Nanobody designs against ribonuclease VapC

Target, ribonuclease VapC from Thermodesulfobacteriota: MNVLIDTSAWIDFFRNTDGAAGDLVADLIRLDRAYLTGPVMAELLHGVRSKREATQLHSVFATIPVLEISQKDWIATGNTLHTLRKKGLTIPLTDVLIASVAIANNMPILTLDKHFRHLSAECIQIP

Starting nanobody: QVQLQESGGGLVQAGGSLRLSCAASGNLSSIKLIGWYRQAPGKEREFVAAIILDRLPTYADSVKGRFTISRDNAKNTVYLQMNSLKPEDTAVYYCASNLGTYWGQGTQVTVSS

Predicted structure:
């Protein structure tokens, strides 16, 4: 089963030596089932502490497959954000976009971010 | 805390080979991303090769096909096998891990014509 890995799980993988989400990321990478998307790559690059960290991230981006974002994904994101606003929920555009891409590709999301509880994409259970 | 120490540098003729080693003082299996970087005099430090876990190597275009990165968790060591060396490969080579959290002190590689 292929899994879209959210930014929070990637951070756990890179920065924590014994994080449960990061260990699942490692398992998914070993199985060739880990996926990236553009918003996740952008968020990871935004969070780097040096040019050398950015260079290491580019090596990851070169090896992990990336899901493309279509016009349909953007439209679905906008519609979902509108619906969430009517329910009084404020969820970042990037989280909604990640969920839209995951749904379009029939992939669950591995994430530590509780915002995804409000979105229709399936989330991987973390032990 | 992990400490990294490079070794295996030296002087070699163009077309020759060297194998660099990066020894870790802690448990290397806890380090998910590790790689090699190099810095020539007057230039910025540049990416050479990296390996995710023990299986997904990535290389700079300038070294692809000539250099091989590998990882031996039992020996707590990462290797860079450098073949078909060119004078342009002359640099101080550094190993680094976990998005630059740990860096070695570097080892000099000099390739003569």
């Amino acid at each position: 089963m292929n899994v879209l890995i959210d930014t929070s799980a990637w951070i756990d993988f890179f920065r924590n030596t014994d994080g449960a989400a990061g260990d699942l990321v490692a398992d998914l990478i070993r199985l060739d089932r880990a996926y990236l998307t553009g918003p996740v790559m952008a968020e990871l690059l935004h969070g780097v502490r040096s040019k050398r960290e950015a260079t290491q991230l580019h090596s990851v981006f070169a090896t992990i497959p990336v899901l493309e974002i279509s016009q349909k994904d953007w439209i679905a994101t906008g519609n979902t954000l509108h619906t969430l606003r009517k329910k009084g929920l404020t969820i970042p555009l990037t989280d909604v976009l990640i969920a839209s891409v995951a749904i379009a590709n029939n992939m669950p999301i591995l994430t530590l971010d509780k915002h995804f509880r409000h979105l229709s994409a399936e989330c991987i259970q973390i032990p | 805390q992990v400490q990294l120490q490079e070794s295996g540098g030296g002087l070699v003729q163009a077309g020759g080979s060297l194998r660099l080693s990066c020894a870790a003082s802690g448990n290397l299996s806890s380090i998910k991303l590790i790689g090699w970087y190099r810095q020539a005099p007057g230039k910025e430090r540049e990416f050479v090769a990296a390996i995710i876990l023990d299986r997904l190597p990535t290389y700079a275009d300038s070294v692809k096909g000539r250099f091989t990165i590998s990882r031996d968790n039992a020996k707590n060591t990462v290797y860079l096998q450098m073949n078909s060396l060119k004078p342009e490969d002359t640099a101080v080579y550094y190993c680094a891990s976990n998005l630059g959290t740990y860096w070695g002190q570097g080892t000099q590689v000099t390739v003569s014509s």

The site was mostly helical. Target F13, F14, I29 and V60 offered a hydrophobic surface, bordered by R30 and D32 and by a helix face bearing R52, Q56 and S59. At the start, the binder's CDR1 lay near target F13 and T17, CDR2 covered target I29 and R30, and CDR3 and several framework residues met that helix face.

The structures and the effects on binding were all computed from a model's assessment of the interface, and none was measured. Each design was compared with its parent, the best design up to that point. Residues are numbered sequentially along each chain, without an antibody scheme.

Design 1. N98L, in CDR3, was predicted to impair binding. The asparagine had only grazed target F14 and Q56, and with leucine the complex could not be modelled reliably. A hydrophobic side chain near a phenylalanine is chemically plausible, and no dependable contacts were available to explain the result.

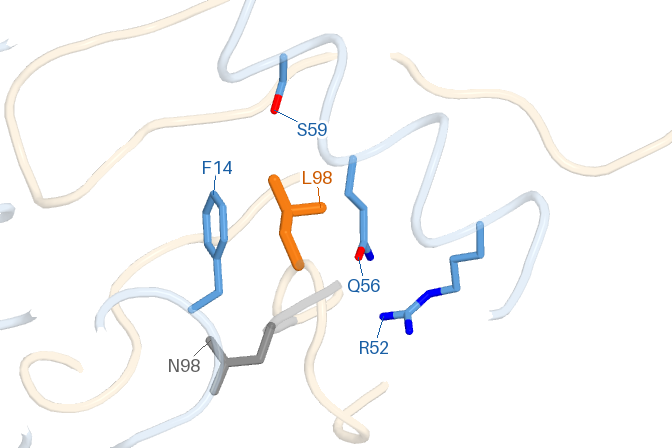
Binder change N98L with target F14, R52, Q56 and S59, showing the old side chain in gray, the new one in orange and target residues in blue. In every panel, a dashed line is a polar contact in that particular model; the discussion ignores those that don't recur across predictions.

Design 2. I52P, in CDR2, was predicted to be damaging. The isoleucine had rested against target F13 and V60, whereas the variant had no reliable placement. Proline is shorter and restricts the backbone, so it may have both weakened a hydrophobic contact and distorted the loop.

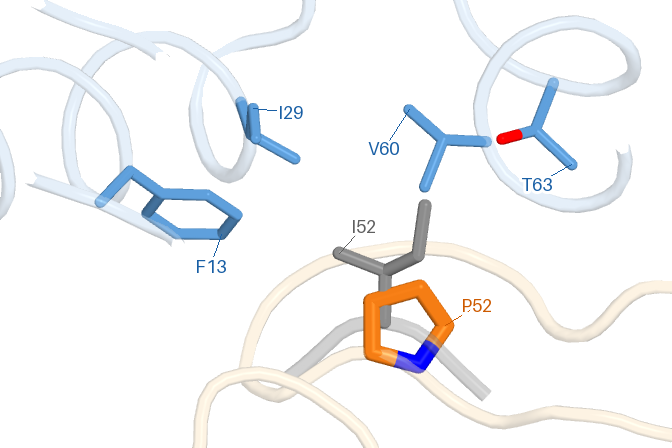
Binder change I52P, laid onto the parent's pose, with target F13, I29, V60 and T63.

Design 3. The CDR2 change D54L was predicted to impair binding. The aspartate had been in marginal contact with target R30, and the leucine variant's position on the target was uncertain. Removing a negative charge beside that arginine probably cost some electrostatic attraction.

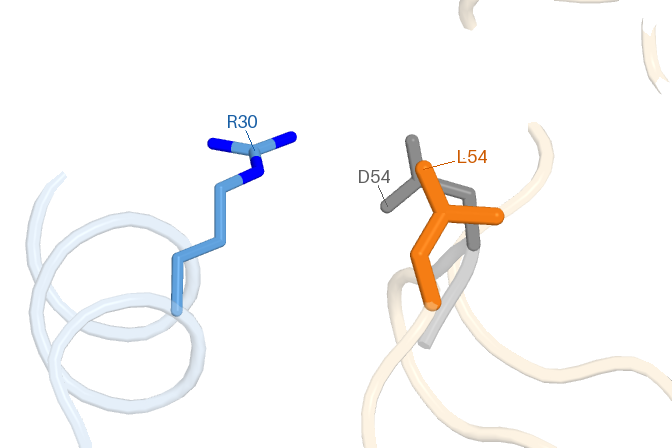
Binder change D54L with target R30.

Design 4. S30R in CDR1 and Y102R in CDR3 were together predicted to improve binding, and both were carried forward. Binder S30 had leaned on target T17; the arginine hydrogen-bonded to the T17 backbone and formed salt bridges with target D18 and D23. Position 102 made no stable contact before or after. Binder N98 gained a hydrogen bond to the target F14 backbone, while binder Y37 and L99 lost theirs to target Q56. Charge pairing was a plausible benefit, but this design did not separate the changes.

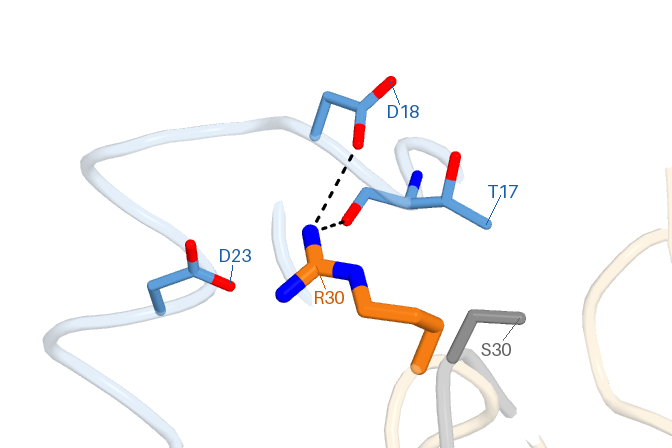
Binder change S30R with target T17, D18 and D23.

Design 5. N98L, made this time on the new parent, was predicted to be damaging. Leucine exchanged the hydrogen bond to target F14 for packing against F14, E53 and Q56 and a backbone hydrogen bond to Q56. Binder Y37 and A96 also gained bonds to target Q56. However, binder R30 and K32 lost salt bridges to target D23, and binder R30 lost its bond to target T17. The added packing may have been too little to offset those CDR1 losses.

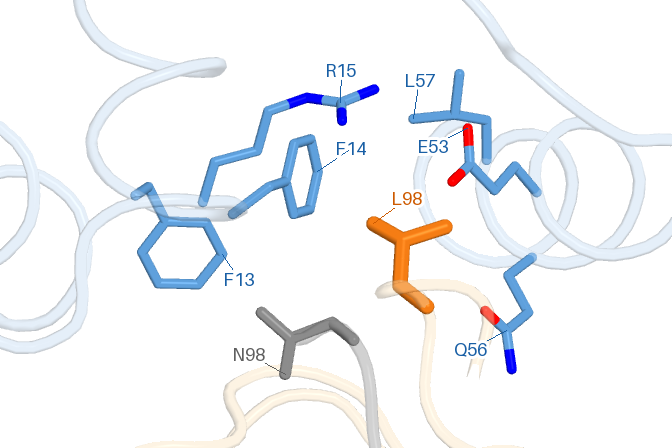
Binder change N98L with target F13, F14, R15, E53, Q56 and L57.

Design 6. N98Y was predicted to be advantageous and entered the parent. In place of asparagine's hydrogen bond to target F14, tyrosine lay against F14, E53 and Q56 and bonded through its backbone to Q56. Binder Y37 regained its bond to target Q56, and the binder G100 backbone gained one to target R52, although binder R30 lost its bonds to target T17 and D23. Leucine had touched the same residues, so the difference may lie in how a broad aromatic ring filled the space beside target F14.

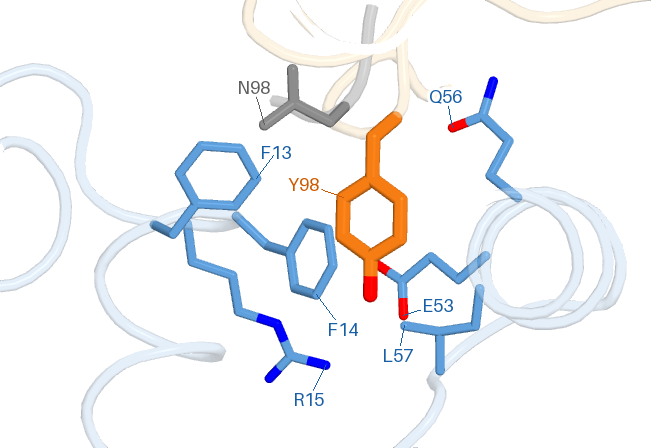
Binder change N98Y with target F13, F14, R15, E53, Q56 and L57.

Design 7. R30M, in the binder's CDR1, was predicted to impair binding severely. The salt bridge to target D18 gave way to simple packing against target T17. Methionine keeps much of arginine's length without its charge, which suggested that positive charge mattered beside this acidic patch.

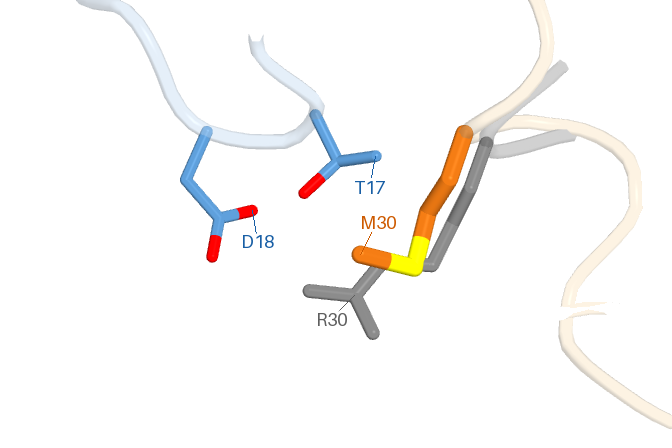
Binder change R30M with target T17 and D18.

Design 8. Combining T58I in CDR2 with Y98I in CDR3 was predicted to be very damaging, and no trustworthy complex emerged. Binder T58 had hydrogen-bonded to target S59, and Y98 had covered target F14, E53 and Q56. The isoleucines removed a hydrogen-bonding hydroxyl at one position and an aromatic ring at the other; either or both could have been responsible.

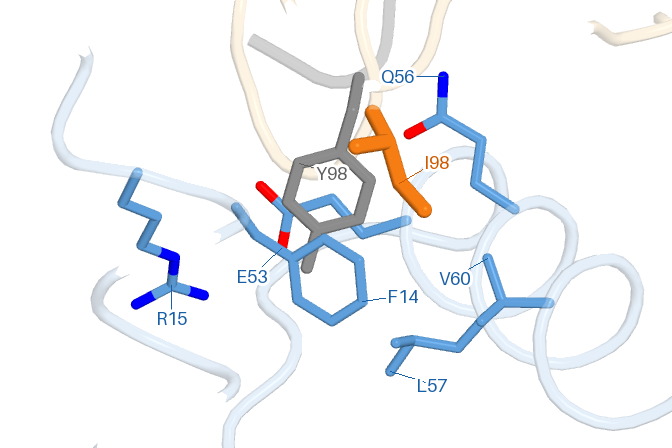
Binder change Y98I with target F14, R15, E53, Q56, L57 and V60.

Design 9. I34S, in CDR1, was predicted to impair binding greatly. Isoleucine had only brushed target Q56, and serine made no lasting contact. A backbone hydrogen bond to target R52 moved from binder G100 to T101. These small differences did not explain the outcome. This position usually points into a nanobody's core, so a small polar residue may have undermined support for the loops.

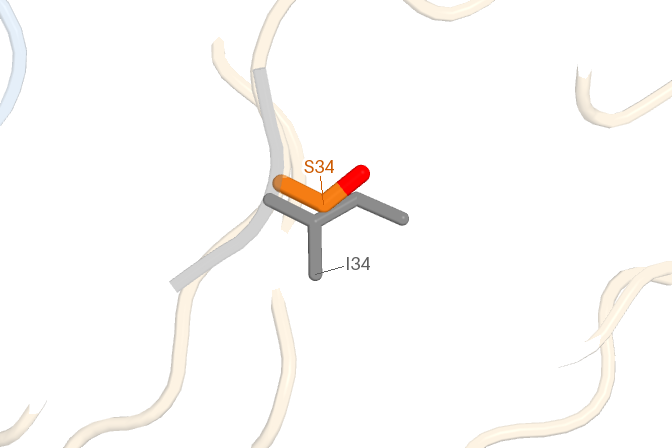
Binder change I34S, with no target residue near enough to draw.

Design 10. The CDR3 change T101D was predicted to improve binding and was kept. Both side chains had only slight contact with target R52. The binder L99 backbone gained a hydrogen bond to that arginine, while binder T58 lost its bond to target S59. No salt bridge formed, but the nearby negative charge may have helped settle the arginine against the CDR3 backbone.

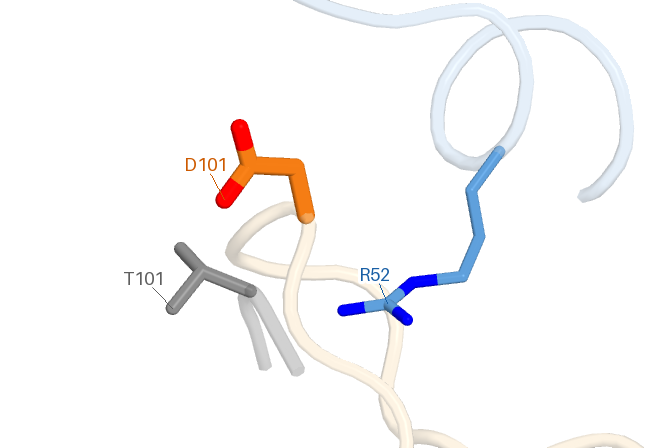
Binder change T101D with target R52.

Design 11. A50L and R55P, both in CDR2, were predicted to be highly damaging as a pair. Alanine had scarcely reached target S59, and leucine pressed against target Q56. Proline gave up arginine's salt bridge to target D32 and its packing and hydrogen bond with target R30. Binder L33 shifted from target Q56 to F14, and binder A96 and S97 lost backbone bonds to the target helix. Crowding by leucine and backbone restriction by proline were both possible causes.

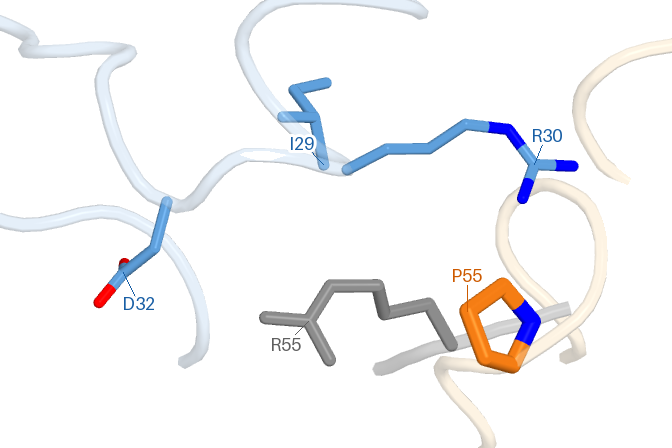
Binder change R55P with target I29, R30 and D32.

Design 12. L56F in CDR2 with G100P in CDR3 was predicted to impair binding sharply. Phenylalanine kept leucine's contacts with target I29 and T63. Proline lost glycine's backbone bond to target R52 and instead skimmed target T17. New contacts appeared, including binder Y98 with target E53, but binder Y37 and A96 came away from target R52, and Y37 lost its bond to target Q56. CDR3 may have been reshaped, though neither change was tested alone.

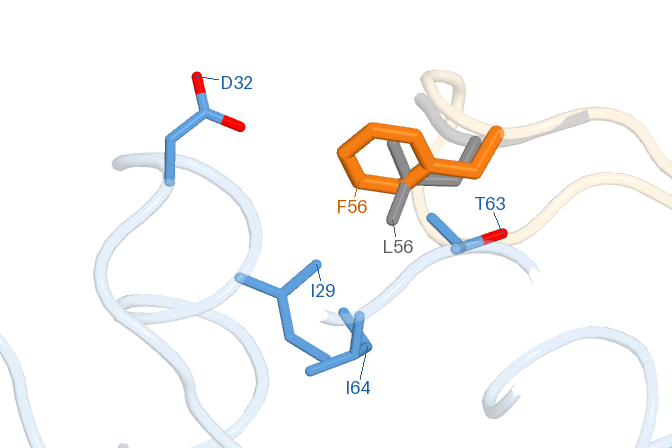
Binder change L56F with target I29, D32, T63 and I64.

Design 13. L99V, in CDR3, was predicted to be tolerated, and the parent was retained. Like leucine, valine touched target R15 and bonded through its backbone to target R52; binder I52 also picked up contact with target F13. The smaller side chain apparently sufficed for the same role.

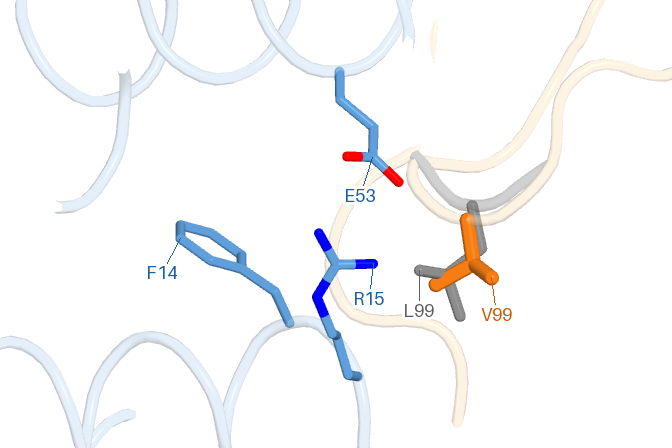
Binder change L99V with target F14, R15 and E53.

Design 14. The CDR1 change S29A was predicted to be neutral and was not adopted. Neither residue held a contact with the target, so the serine hydroxyl seemed to contribute little.

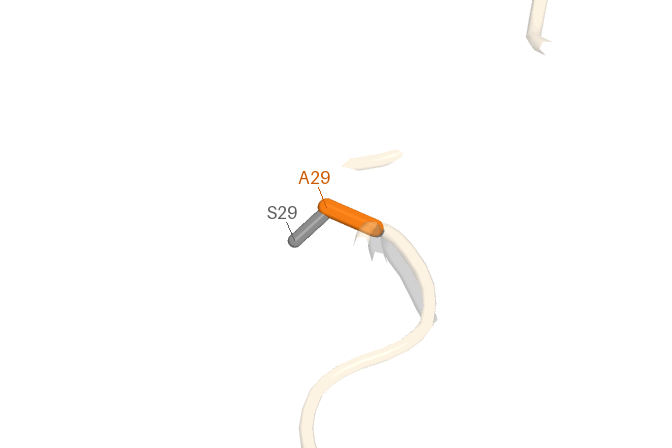
Binder change S29A, with no target residue near enough to draw.

Design 15. L99F was predicted to impair binding. Phenylalanine preserved the contact with target R15 and the backbone bond to target R52, and additionally reached target F14. The contacts did not account for the decline. Since leucine and valine performed alike, the ring may have been too bulky next to binder Y98.

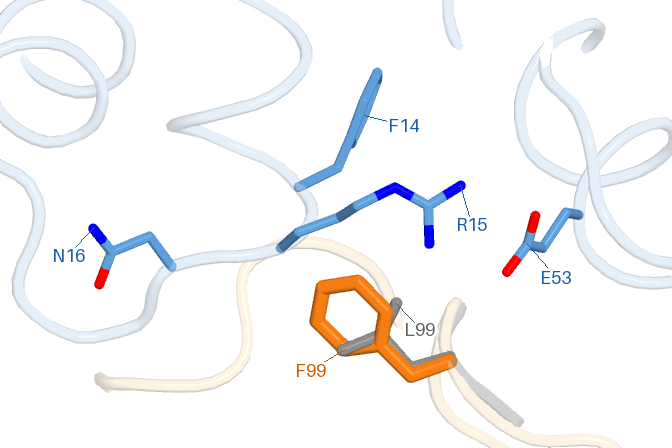
Binder change L99F with target F14, R15, N16 and E53.

Design 16. Pairing L56F with T58Q in CDR2 was predicted to be severely damaging. Phenylalanine again met target I29 and T63, but threonine's close contact with target S59 became glancing contacts with T55, Q56 and S59. The nanobody shifted: its R30 and K32 gained salt bridges to target D23, while its framework residues Y37, E44 and F47 lost interactions with target Q56, K51 and T55, respectively. Extra bulk at either position could have displaced the framework.

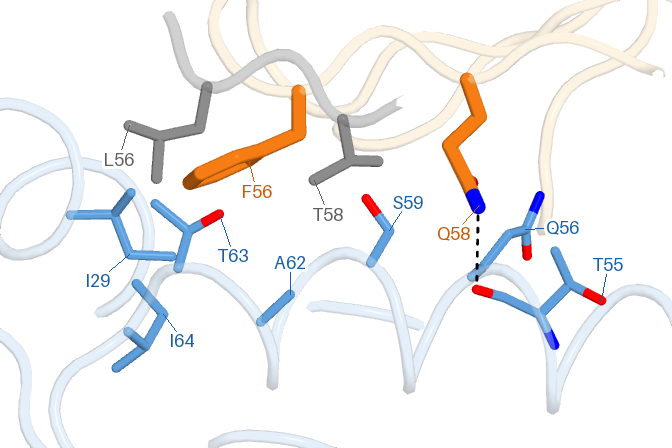
Binder changes L56F and T58Q with target residues including I29, T55, Q56, S59 and T63.

Design 17. D54E, in CDR2, was predicted to be advantageous and became part of the parent. Where aspartate had hardly reached target R30, glutamate formed a salt bridge. Binder I52 also gained contact with target I29, and binder T58 recovered its hydrogen bond to target S59. The extra methylene probably brought the same charge within pairing distance.

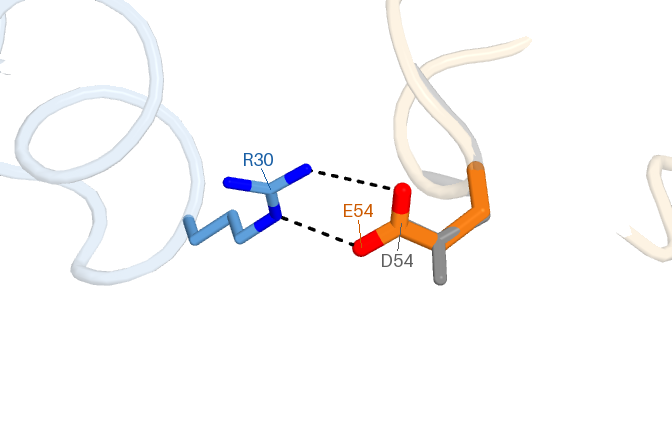
Binder change D54E with target R30.

Design 18. P57G, also in CDR2, was predicted to impair binding. Proline's faint contact with target T63 disappeared, as did the binder I52 contact with target I29 and the binder T58 bond to target S59. Flexible glycine may have loosened a loop that proline had held in shape.

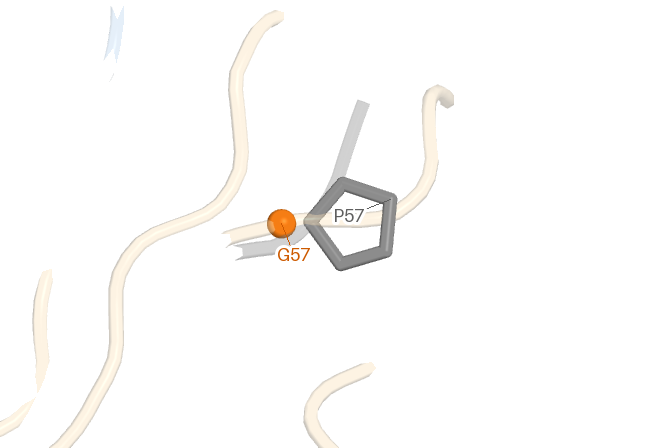
Binder change P57G, with no target residue near enough to draw.

Design 19. R55T in CDR2 and L99V in CDR3 were predicted to be tolerated together, and the parent stayed as it was. Threonine lost the salt bridge to target D32 and only grazed target I29 and R30. Valine kept leucine's contacts, and binder I52 gained one with target F13. Because L99V alone had been neutral, that salt bridge appeared dispensable in this parent.

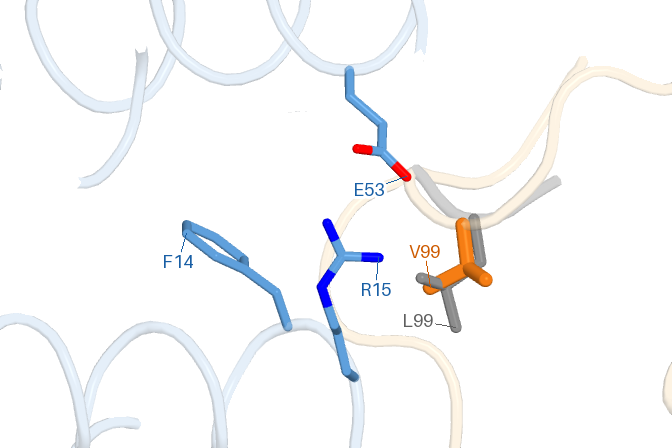
Binder change L99V with target F14, R15 and E53.

The best overall was design 17, carrying S30R, D54E, N98Y, T101D and Y102R. It was predicted to bind far better than the starting nanobody, and its interface was modelled with confidence.

Final sequence: QVQLQESGGGLVQAGGSLRLSCAASGNLSRIKLIGWYRQAPGKEREFVAAIILERLPTYADSVKGRFTISRDNAKNTVYLQMNSLKPEDTAVYYCASYLGDRWGQGTQVTVSS

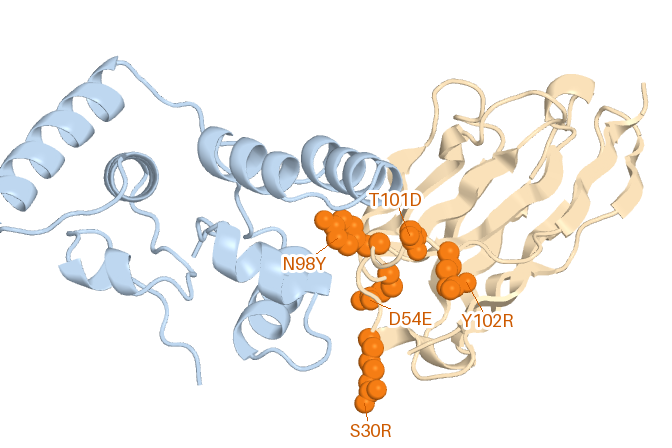
The whole final complex, with the target in pale blue, the binder in pale orange and side chains that differ from the start as orange spheres.

The predictions favored a hydrophobic center with complementary charges around it. Binder Y98 covered target F14 and the neighboring helix, and tyrosine was preferred there over asparagine or leucine. Aliphatic binder residues L33, I52, L53 and L56 covered the surface around target F13, I29 and V60. Target R52 was held by the CDR3 backbone and framework Y37 and W103, while binder Y37 and T58 offered hydroxyls to target Q56 and S59.

At the edges, the predictions favored glutamate at binder 54 to reach target R30, aspartate at binder 101 near target R52, and arginine at binder 30 near target D18, although that last salt bridge was absent from the final model. Binder 99 accepted leucine or valine. The predictions disfavored phenylalanine at 99, leucine at 54, methionine at 30, proline at 52, and the changes I34S and P57G at positions that probably supported the loops. Paired changes that introduced proline at 55 or 100, or replaced T58, were also disfavored, though their individual effects remained unresolved.